# Substitutions in a minibinder against an SCP2 domain-containing protein

The target was an SCP2 domain-containing protein from Actinomycetes, possibly a single domain of it.

Target sequence: MSTFSSTDEIYEVLTPFYESLTTDPEIGPKFVKADTSFRINVTGPDATFLLDATQDPAVLTTGDEALAGDPAVDLTMSGDDNHRFWLGKINLPVALATRKIKVAGGVTGLLGLVPALAPAYEKYRTHLEEIGRPVDA

Starting design: SYDFVYPIEYKGKTYYAILVSESEGVYDEDIEELYKEAEKALEETPFEYDENSGYYFLEFKDKNGNEWLLVQVEDPEEFEELLQ

In silico complex, binder last:
């Protein structure tokens, strides 16, 4: 069973979470320090997020605006894998090697950022609980 | 088997070179050169450490412009099982 059943559901669940990261006093500055931009193309169903961390605070766009953007790093993954990532359940080198997560562009900013995002895993769990969604997958 | 994942033995440790961004392609005749480029990167480039995953990693480019991730793995058998 898929974590998300529609594009609208992906945006409903993940947009407020991503917004909360950009304004978080611990996590937000880590995005700004990376000083790059990330697009996340979620598949099955499709949704698109673009985080422009070349600004302070970082700016999130979604949907058609995000699709029209020009990110430095362009990521593709399923909704299930995006959900597992924020639960802290993705082994990133394995996901890259098996193409569960596909990357285009400059990966240096991404790989330097990912270890710093560990505090976000509990924030994601809390977010799911607050909106009444299952935490364990 | 996974394309573009190459084990590297260097000074008694096992690393994996993983293709993460392709430019002009990876060709069989360039694999020997890839090993040399990976070893050079291991000597010259500081590793980043991810405390959550337990991996040391660095990035390098080959002569064709492809981007690789070099990962130091503490348990090669466990890592290779995850690739299957």
């Amino acid at each position: 069973m898929s974590t998300f059943s529609s594009t609208d559901e992906i945006y409903e669940v993940l947009t407020p979470f991503y917004e909360s990261l950009t304004t978080d006093p611990e996590i937000g500055p880590k995005f700004v320090k990376a000083d790059t931009s990330f697009r996340i193309n979620v598949t099955g169903p499709d949704a698109t997020f673009l985080l422009d961390a070349t600004q302070d605070p970082a700016v999130l766009t979604t949907g058609d605006e995000a699709l029209a953007g020009d990110p430095a790093v362009d990521l593709t993954m399923s909704g299930d894998d995006n959900h597992r990532f924020w639960l802290g359940k993705i082994n990133l080198p394995v996901a890259l090697a098996t193409r569960k997560i596909k990357v285009a562009g400059g990966v240096t900013g991404l790989l330097g950022l990912v270890p710093a995002l560990a505090p976000a895993y509990e924030k994601y769990r809390t977010h799911l609980e607050e909106i009444g969604r299952p935490v364990d997958a | 088997s996974y394309d573009f994942v190459y084990p590297i033995e260097y000074k008694g440790k096992t690393y994996y070179a993983i293709l993460v961004s392709e430019s002009e392609g990876v060709y069989d005749e360039d694999i020997e050169e890839l090993y040399k480029e990976a070893e050079k990167a291991l000597e010259e480039t500081p590793f980043e450490y991810d405390e959550n995953s337990g991996y040391y990693f660095l990035e390098f480019k080959d002569k064709n412009g492809n981007e690789w991730l070099l990962v130091q793995v503490e348990d090669p058998e466990e890592f290779e099982e995850l690739l299957q």

The structures here were modeled rather than measured, so every effect on binding should be read as a prediction.

The 84-residue binder laid its sheet against a largely nonpolar, helical patch of the target. On binder strand 2, Ile18 met target Pro93 and Ala97, Val20 met target Leu96 and Val107, and Leu19 made a backbone hydrogen bond to target Arg99. On strand 4, Tyr55 touched target Asn91, Phe57 covered target Leu111, and Glu59 lay against target Val107, Thr108 and Leu111, hydrogen bonding to Thr108. On strand 5, Leu69 reached target Leu111 and Val71 reached target Pro93. Phe79, Leu82 and Leu83 of binder helix 2 gathered around target Val94.

Below, residues numbered above 84 are always the target's, and the rest are the binder's. Each variant was made from, and compared with, the best design so far, called the incumbent.

## 1. Position 3

Asparagine in place of Asp3 was predicted to boost binding, and this variant became the incumbent. Neither loop residue held a steady target contact, but the pose shifted. Ile18 gained target Leu96 and Phe57 gained Thr108, while Val20 left Val107 and Glu59 left Leu111. Removing the negative charge presumably acted indirectly.

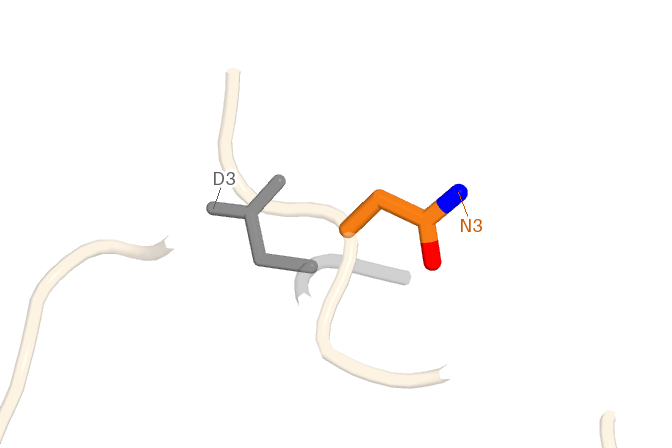
Asparagine (orange) in place of binder Asp3 (gray), with no target residue, blue in other close-ups, near enough to draw. Each close-up shows one of several predicted models, with close polar atoms joined by dashes; a bond that most other predictions lack is treated as absent in the text.

## 2. Position 57

Leucine in place of Phe57 made predicted binding far weaker. The strand 4 ring had rested on target Thr108 and Leu111, whereas the variant could not be placed reliably. Leucine is also hydrophobic, so the ring's broad, flat surface probably mattered.

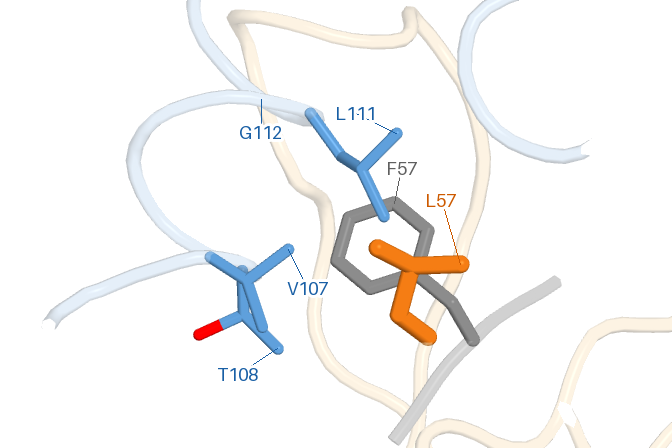
Leucine in place of binder Phe57, near target Val107, Thr108, Leu111 and Gly112.

## 3. Position 79

Lysine in place of Phe79 was predicted to diminish binding sharply. The helix 2 phenylalanine had covered target Pro93 and Val94, and no dependable pose emerged without it. A flexible, charged side chain was likely a poor partner for those nonpolar residues.

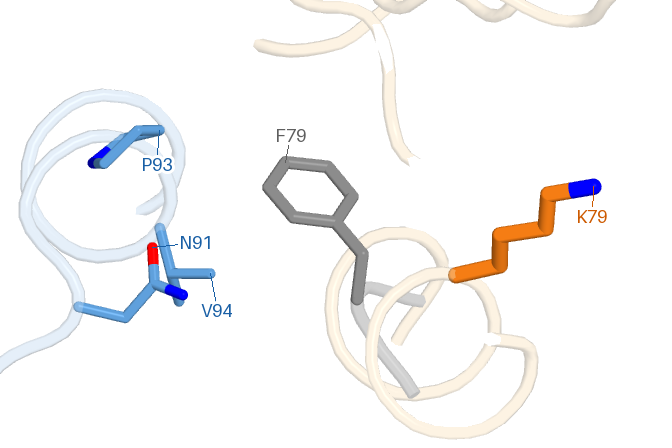
Lysine in place of binder Phe79, beside target Asn91, Pro93 and Val94.

## 4. Position 21

With glutamate in place of Ser21, predicted binding was much weaker. The strand 2 serine had made a backbone hydrogen bond to target Arg99, while the variant's placement was uncertain. Glutamate has the same backbone, so its bulk or charge may have kept the strand from approaching closely.

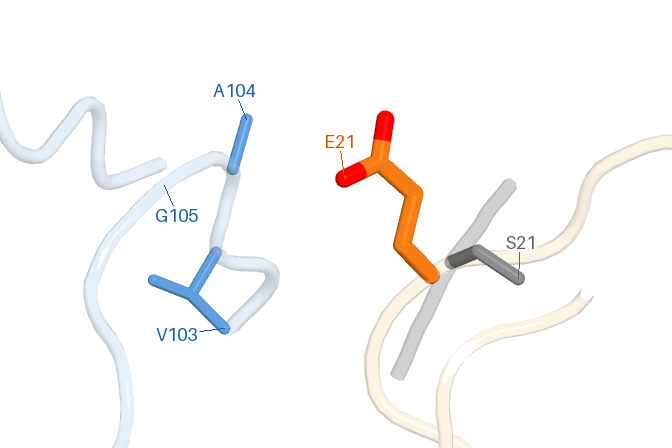
Glutamate in place of binder Ser21, with target Val103, Ala104 and Gly105.

## 5. Position 53

Methionine in place of Ser53 greatly weakened predicted binding. The loop serine had only grazed target Pro115, yet the variant found no convincing pose. So faint a contact did not explain the loss, though the loop may need a small residue.

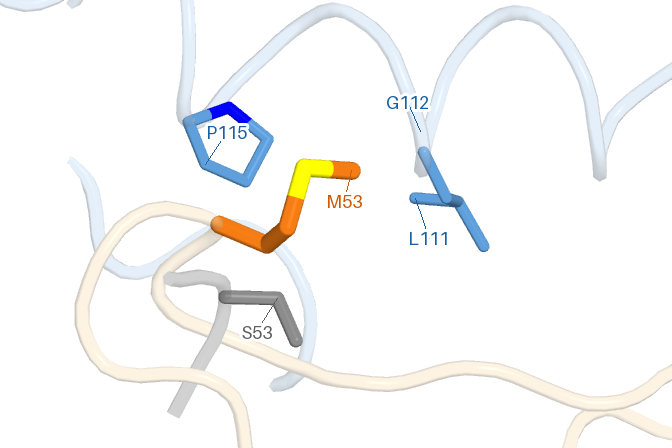
Methionine in place of binder Ser53, near target Leu111, Gly112 and Pro115.

## 6. Position 55

Leucine in place of Tyr55 was predicted to diminish binding severely. The strand 4 tyrosine had leaned on target Pro93, and the variant had no trustworthy placement. Aromatic rings stack well against proline, an interaction that leucine probably could not replace.

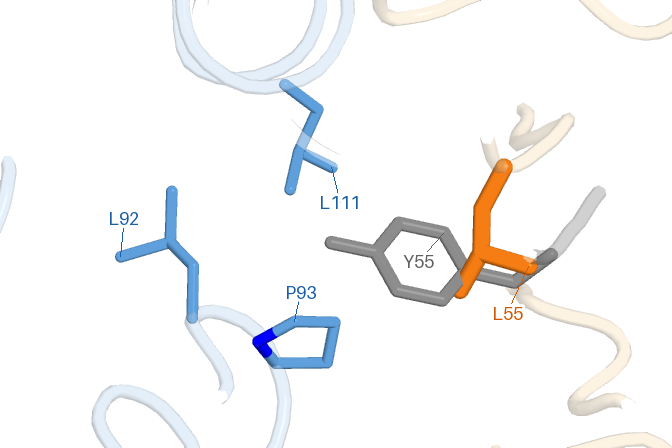
Leucine in place of binder Tyr55, beside target Leu92, Pro93 and Leu111.

## 7. Position 59

Alanine in place of Glu59 gave stronger predicted binding and was carried forward. On strand 4, glutamate had contacted target Thr108, while alanine touched both Thr108 and Leu111 in a shifted pose. Val20 regained target Val107, Ser21 hydrogen bonded to the Gly105 backbone, and Asn52 reached Gly88. In exchange, Ile18 lost Leu96, and Phe57 lost Thr108 and Leu111. A small, uncharged side chain plausibly let the sheet settle against the target helix.

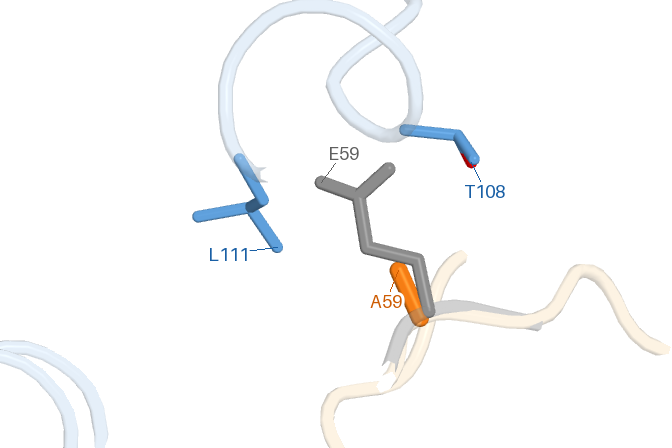
Alanine in place of binder Glu59, with target Thr108 and Leu111.

## 8. Position 68

Valine in place of Trp68 left predicted binding far weaker. The strand 5 tryptophan had no lasting target contact, yet the variant lacked a reliable pose. The large ring may have supported the binder's own fold.

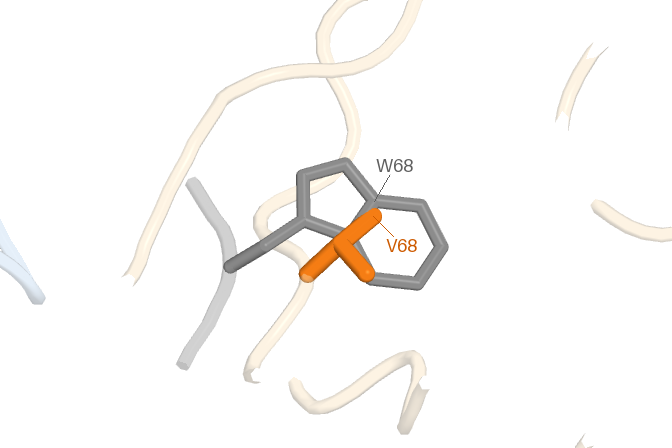
Valine in place of binder Trp68, with no target residue close enough to show.

## 9. Position 48

Valine in place of Glu48 was predicted to boost binding and joined the incumbent. Glutamate had brushed target Pro115, and valine made no steady contact. Elsewhere, Phe57 gained target Pro93 and Leu111, while Glu67 lost a hydrogen bond to Thr108. Valine favors strands, so it may have steadied strand 3 and helped position the neighboring strand.

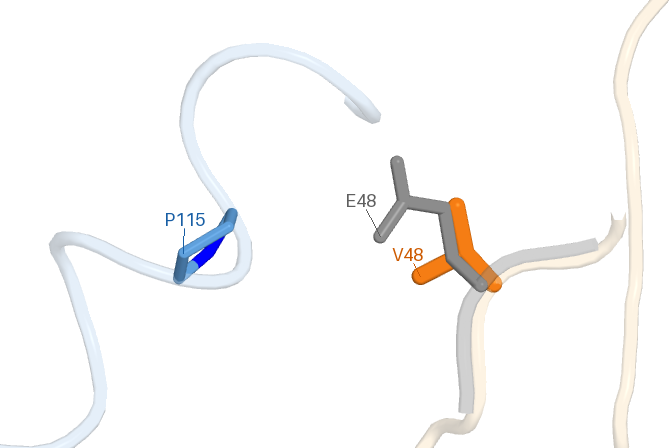
Valine in place of binder Glu48, near target Pro115.

## 10. Position 71

With methionine in place of Val71, predicted binding was weaker. Both strand 5 residues touched target Pro93. Val48 gained target Val114, and Asn52 traded its hydrogen bond to Tyr121 for bonds to the Gly88 and Ile90 backbones, but Ile18 lost Pro93 and Glu67 lost Gly106. The longer side chain perhaps disturbed the fit around the proline.

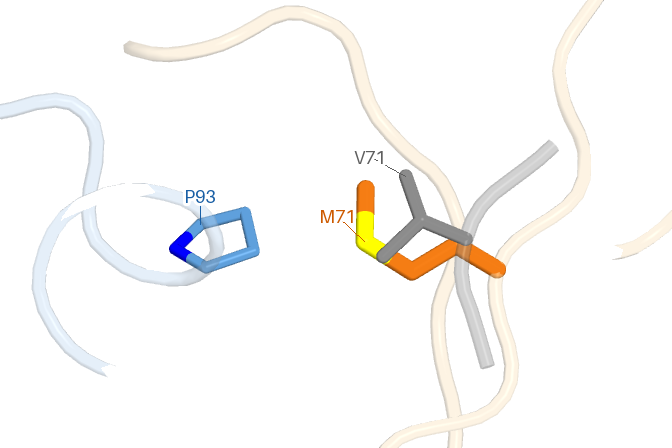
Methionine in place of binder Val71, beside target Pro93.

## 11. Position 59

Isoleucine in place of Ala59 was predicted to diminish binding greatly. Alanine had sat against target Val107 and Leu111, whereas isoleucine yielded no credible pose. Together with the glutamate comparison, this suggested that small size mattered more here than hydrophobicity.

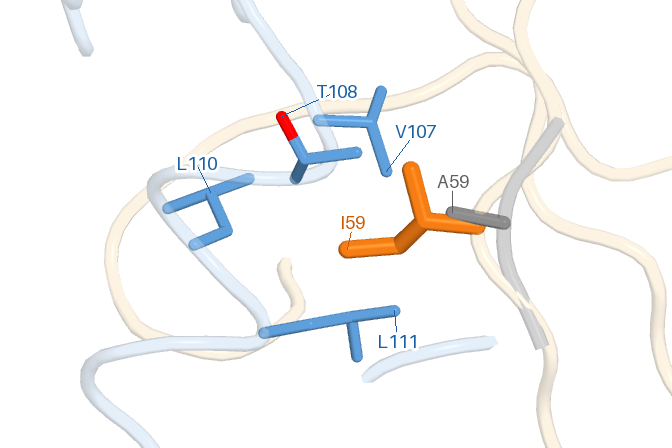
Isoleucine in place of binder Ala59, with target Val107, Thr108, Leu110 and Leu111.

## 12. Position 53

Glutamate in place of Ser53 made predicted binding much weaker. Serine by now rested on target Asn91, while glutamate only skimmed Gly88. Asn52 lost its hydrogen bond to target Tyr121, and Ala59 lost Leu111. Since neutral methionine had also fared badly, size seemed a likelier cause than charge alone.

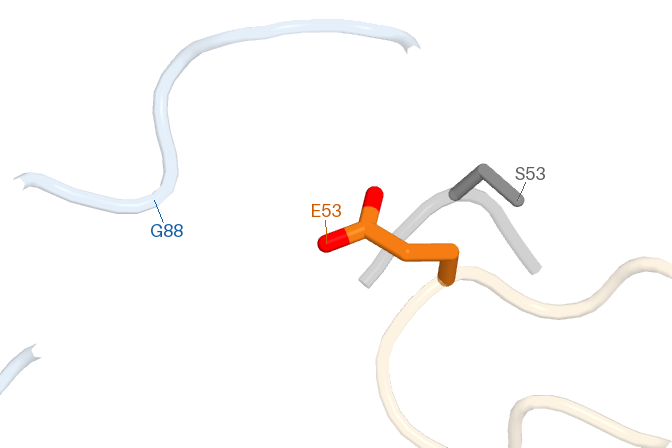
Glutamate in place of binder Ser53, near target Gly88.

## 13. Position 19

Tyrosine in place of Leu19 was predicted to diminish binding. The backbone hydrogen bond to target Arg99 survived, but contacts along strand 2 changed. Ser21 exchanged its bond to the Gly105 backbone for a backbone bond to Arg99, Ile18 lost Pro93, and Val20 lost Val103. New contacts from Glu22 to Ala104 and from Val48 to Val114 apparently did not compensate.

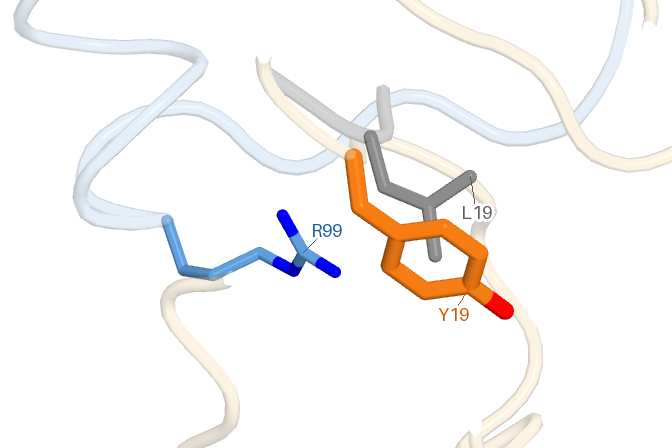
Tyrosine in place of binder Leu19, beside target Arg99.

## 14. Position 69

Valine in place of Leu69 weakened predicted binding. The strand 5 leucine had pressed on target Pro93, whereas valine made only glancing contact with Leu96 and Val107, probably for lack of reach. Val48 gained target Val114, and Asn52 swapped its hydrogen bond from Tyr121 to the Gly88 backbone.

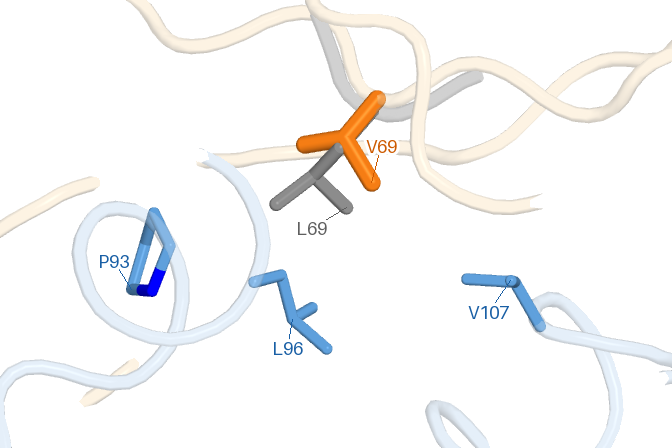
Valine in place of binder Leu69, with target Pro93, Leu96 and Val107.

## 15. Position 67

Leucine in place of Glu67 gave weaker predicted binding. The strand 5 glutamate had touched target Gly106 and Val107 and hydrogen bonded to the Val107 backbone. Leucine kept only nonpolar contact with Val107. Carboxylates suit the exposed backbone amides at the start of a helix, which may explain the preference. Ser21, Val48 and Asp50 gained contacts, but Ile18 lost target Pro93, and Val20 lost Leu96 and Val103.

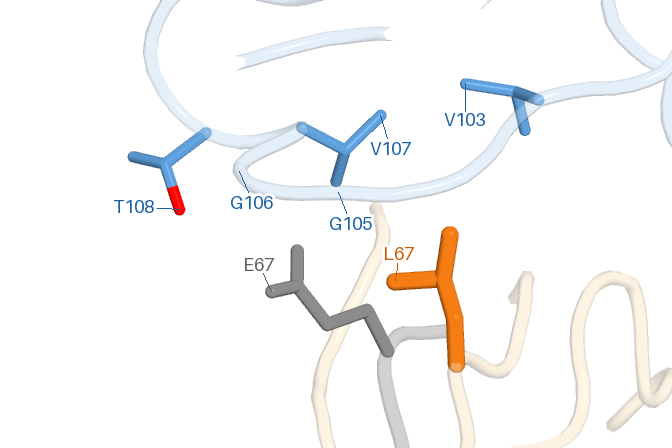
Leucine in place of binder Glu67, near target Gly105, Gly106, Val107 and Thr108.

## 16. Position 28

Glutamate in place of Asp28 left predicted binding essentially unchanged, and the incumbent stayed. Neither helix 1 residue engaged the target steadily, and the substitution preserved the charge.

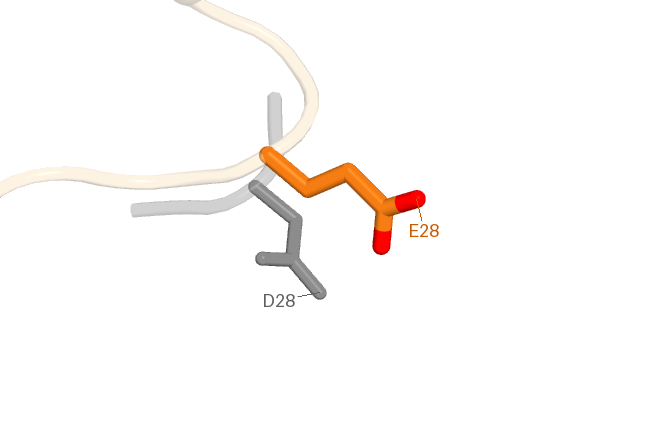
Glutamate in place of binder Asp28, with no target residue within drawing range.

## 17. Position 4

Isoleucine in place of Phe4 was predicted to boost binding and was kept. The strand 1 phenylalanine had lain against target Arg99, while isoleucine had no persistent contact. Val48 gained target Leu111 and Val114, and Asn52 hydrogen bonded to the Gly88 backbone. Ile18 and Val71 lost Pro93, and Glu67 lost its packing against Gly106. Similar gains had appeared in weaker-predicted variants, so the contacts did not clearly explain the benefit.

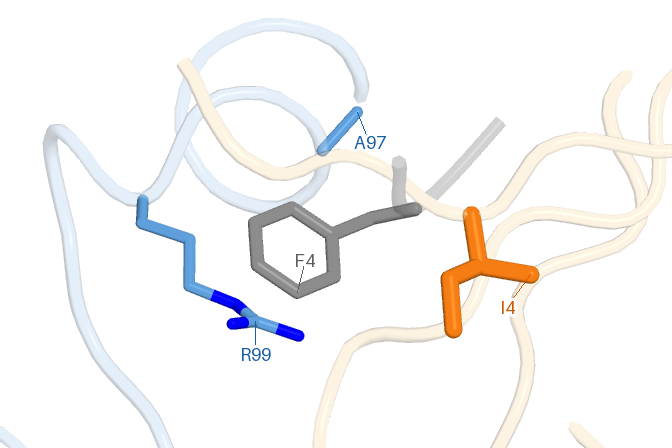
Isoleucine in place of binder Phe4, beside target Ala97 and Arg99.

## 18. Position 59

With tyrosine in place of Ala59, predicted binding was far weaker. Alanine had nestled against target Val107, and the variant could not be positioned with confidence. As with isoleucine, there was probably too little room.

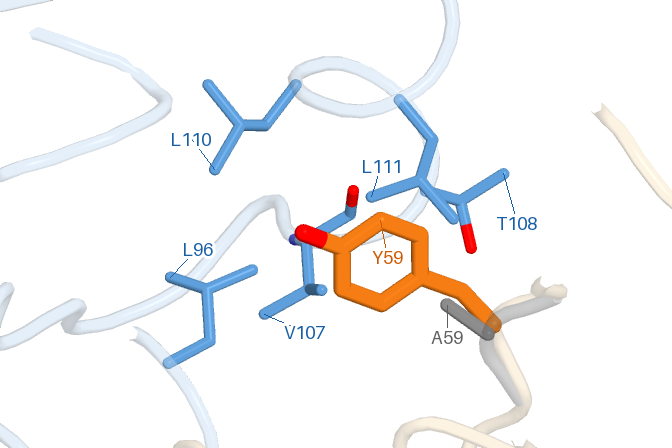
Tyrosine in place of binder Ala59, with target Leu96, Val107, Thr108, Leu110 and Leu111.

## The final design

The best design was variant 17, which carried asparagine in place of Asp3, isoleucine in place of Phe4, valine in place of Glu48 and alanine in place of Glu59. Its predicted binding was far stronger than the starting design's, and its interface was modeled with confidence.

Final sequence: SYNIVYPIEYKGKTYYAILVSESEGVYDEDIEELYKEAEKALEETPFVYDENSGYYFLAFKDKNGNEWLLVQVEDPEEFEELLQ

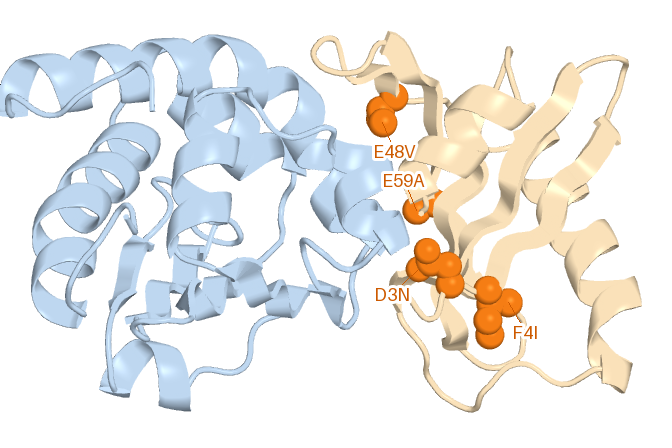
The whole final complex, with the target pale blue, the binder pale orange and the side chains that differ from the start as orange spheres.

## What this target wants from a binder

The predictions favored a nonpolar sheet face over target Pro93, Leu96, Val107 and Leu111. Aromatic rings were preferred to leucine at binder Tyr55 and Phe57, leucine to the shorter valine at position 69, and a very small residue at position 59. Binder Ile18, Val20, Val48 and Leu82 extended the nonpolar contact. Around it, binder Ser21, Asn52 and Glu67 hydrogen bonded to the target backbone, with serine favored over glutamate at 21 and glutamate over leucine at 67.

The predictions argued against larger side chains at binder positions 19, 21, 53, 59 and 71, and against lysine in place of Phe79. Residues without steady target contacts also counted: the models favored asparagine at position 3, isoleucine at position 4 and keeping Trp68.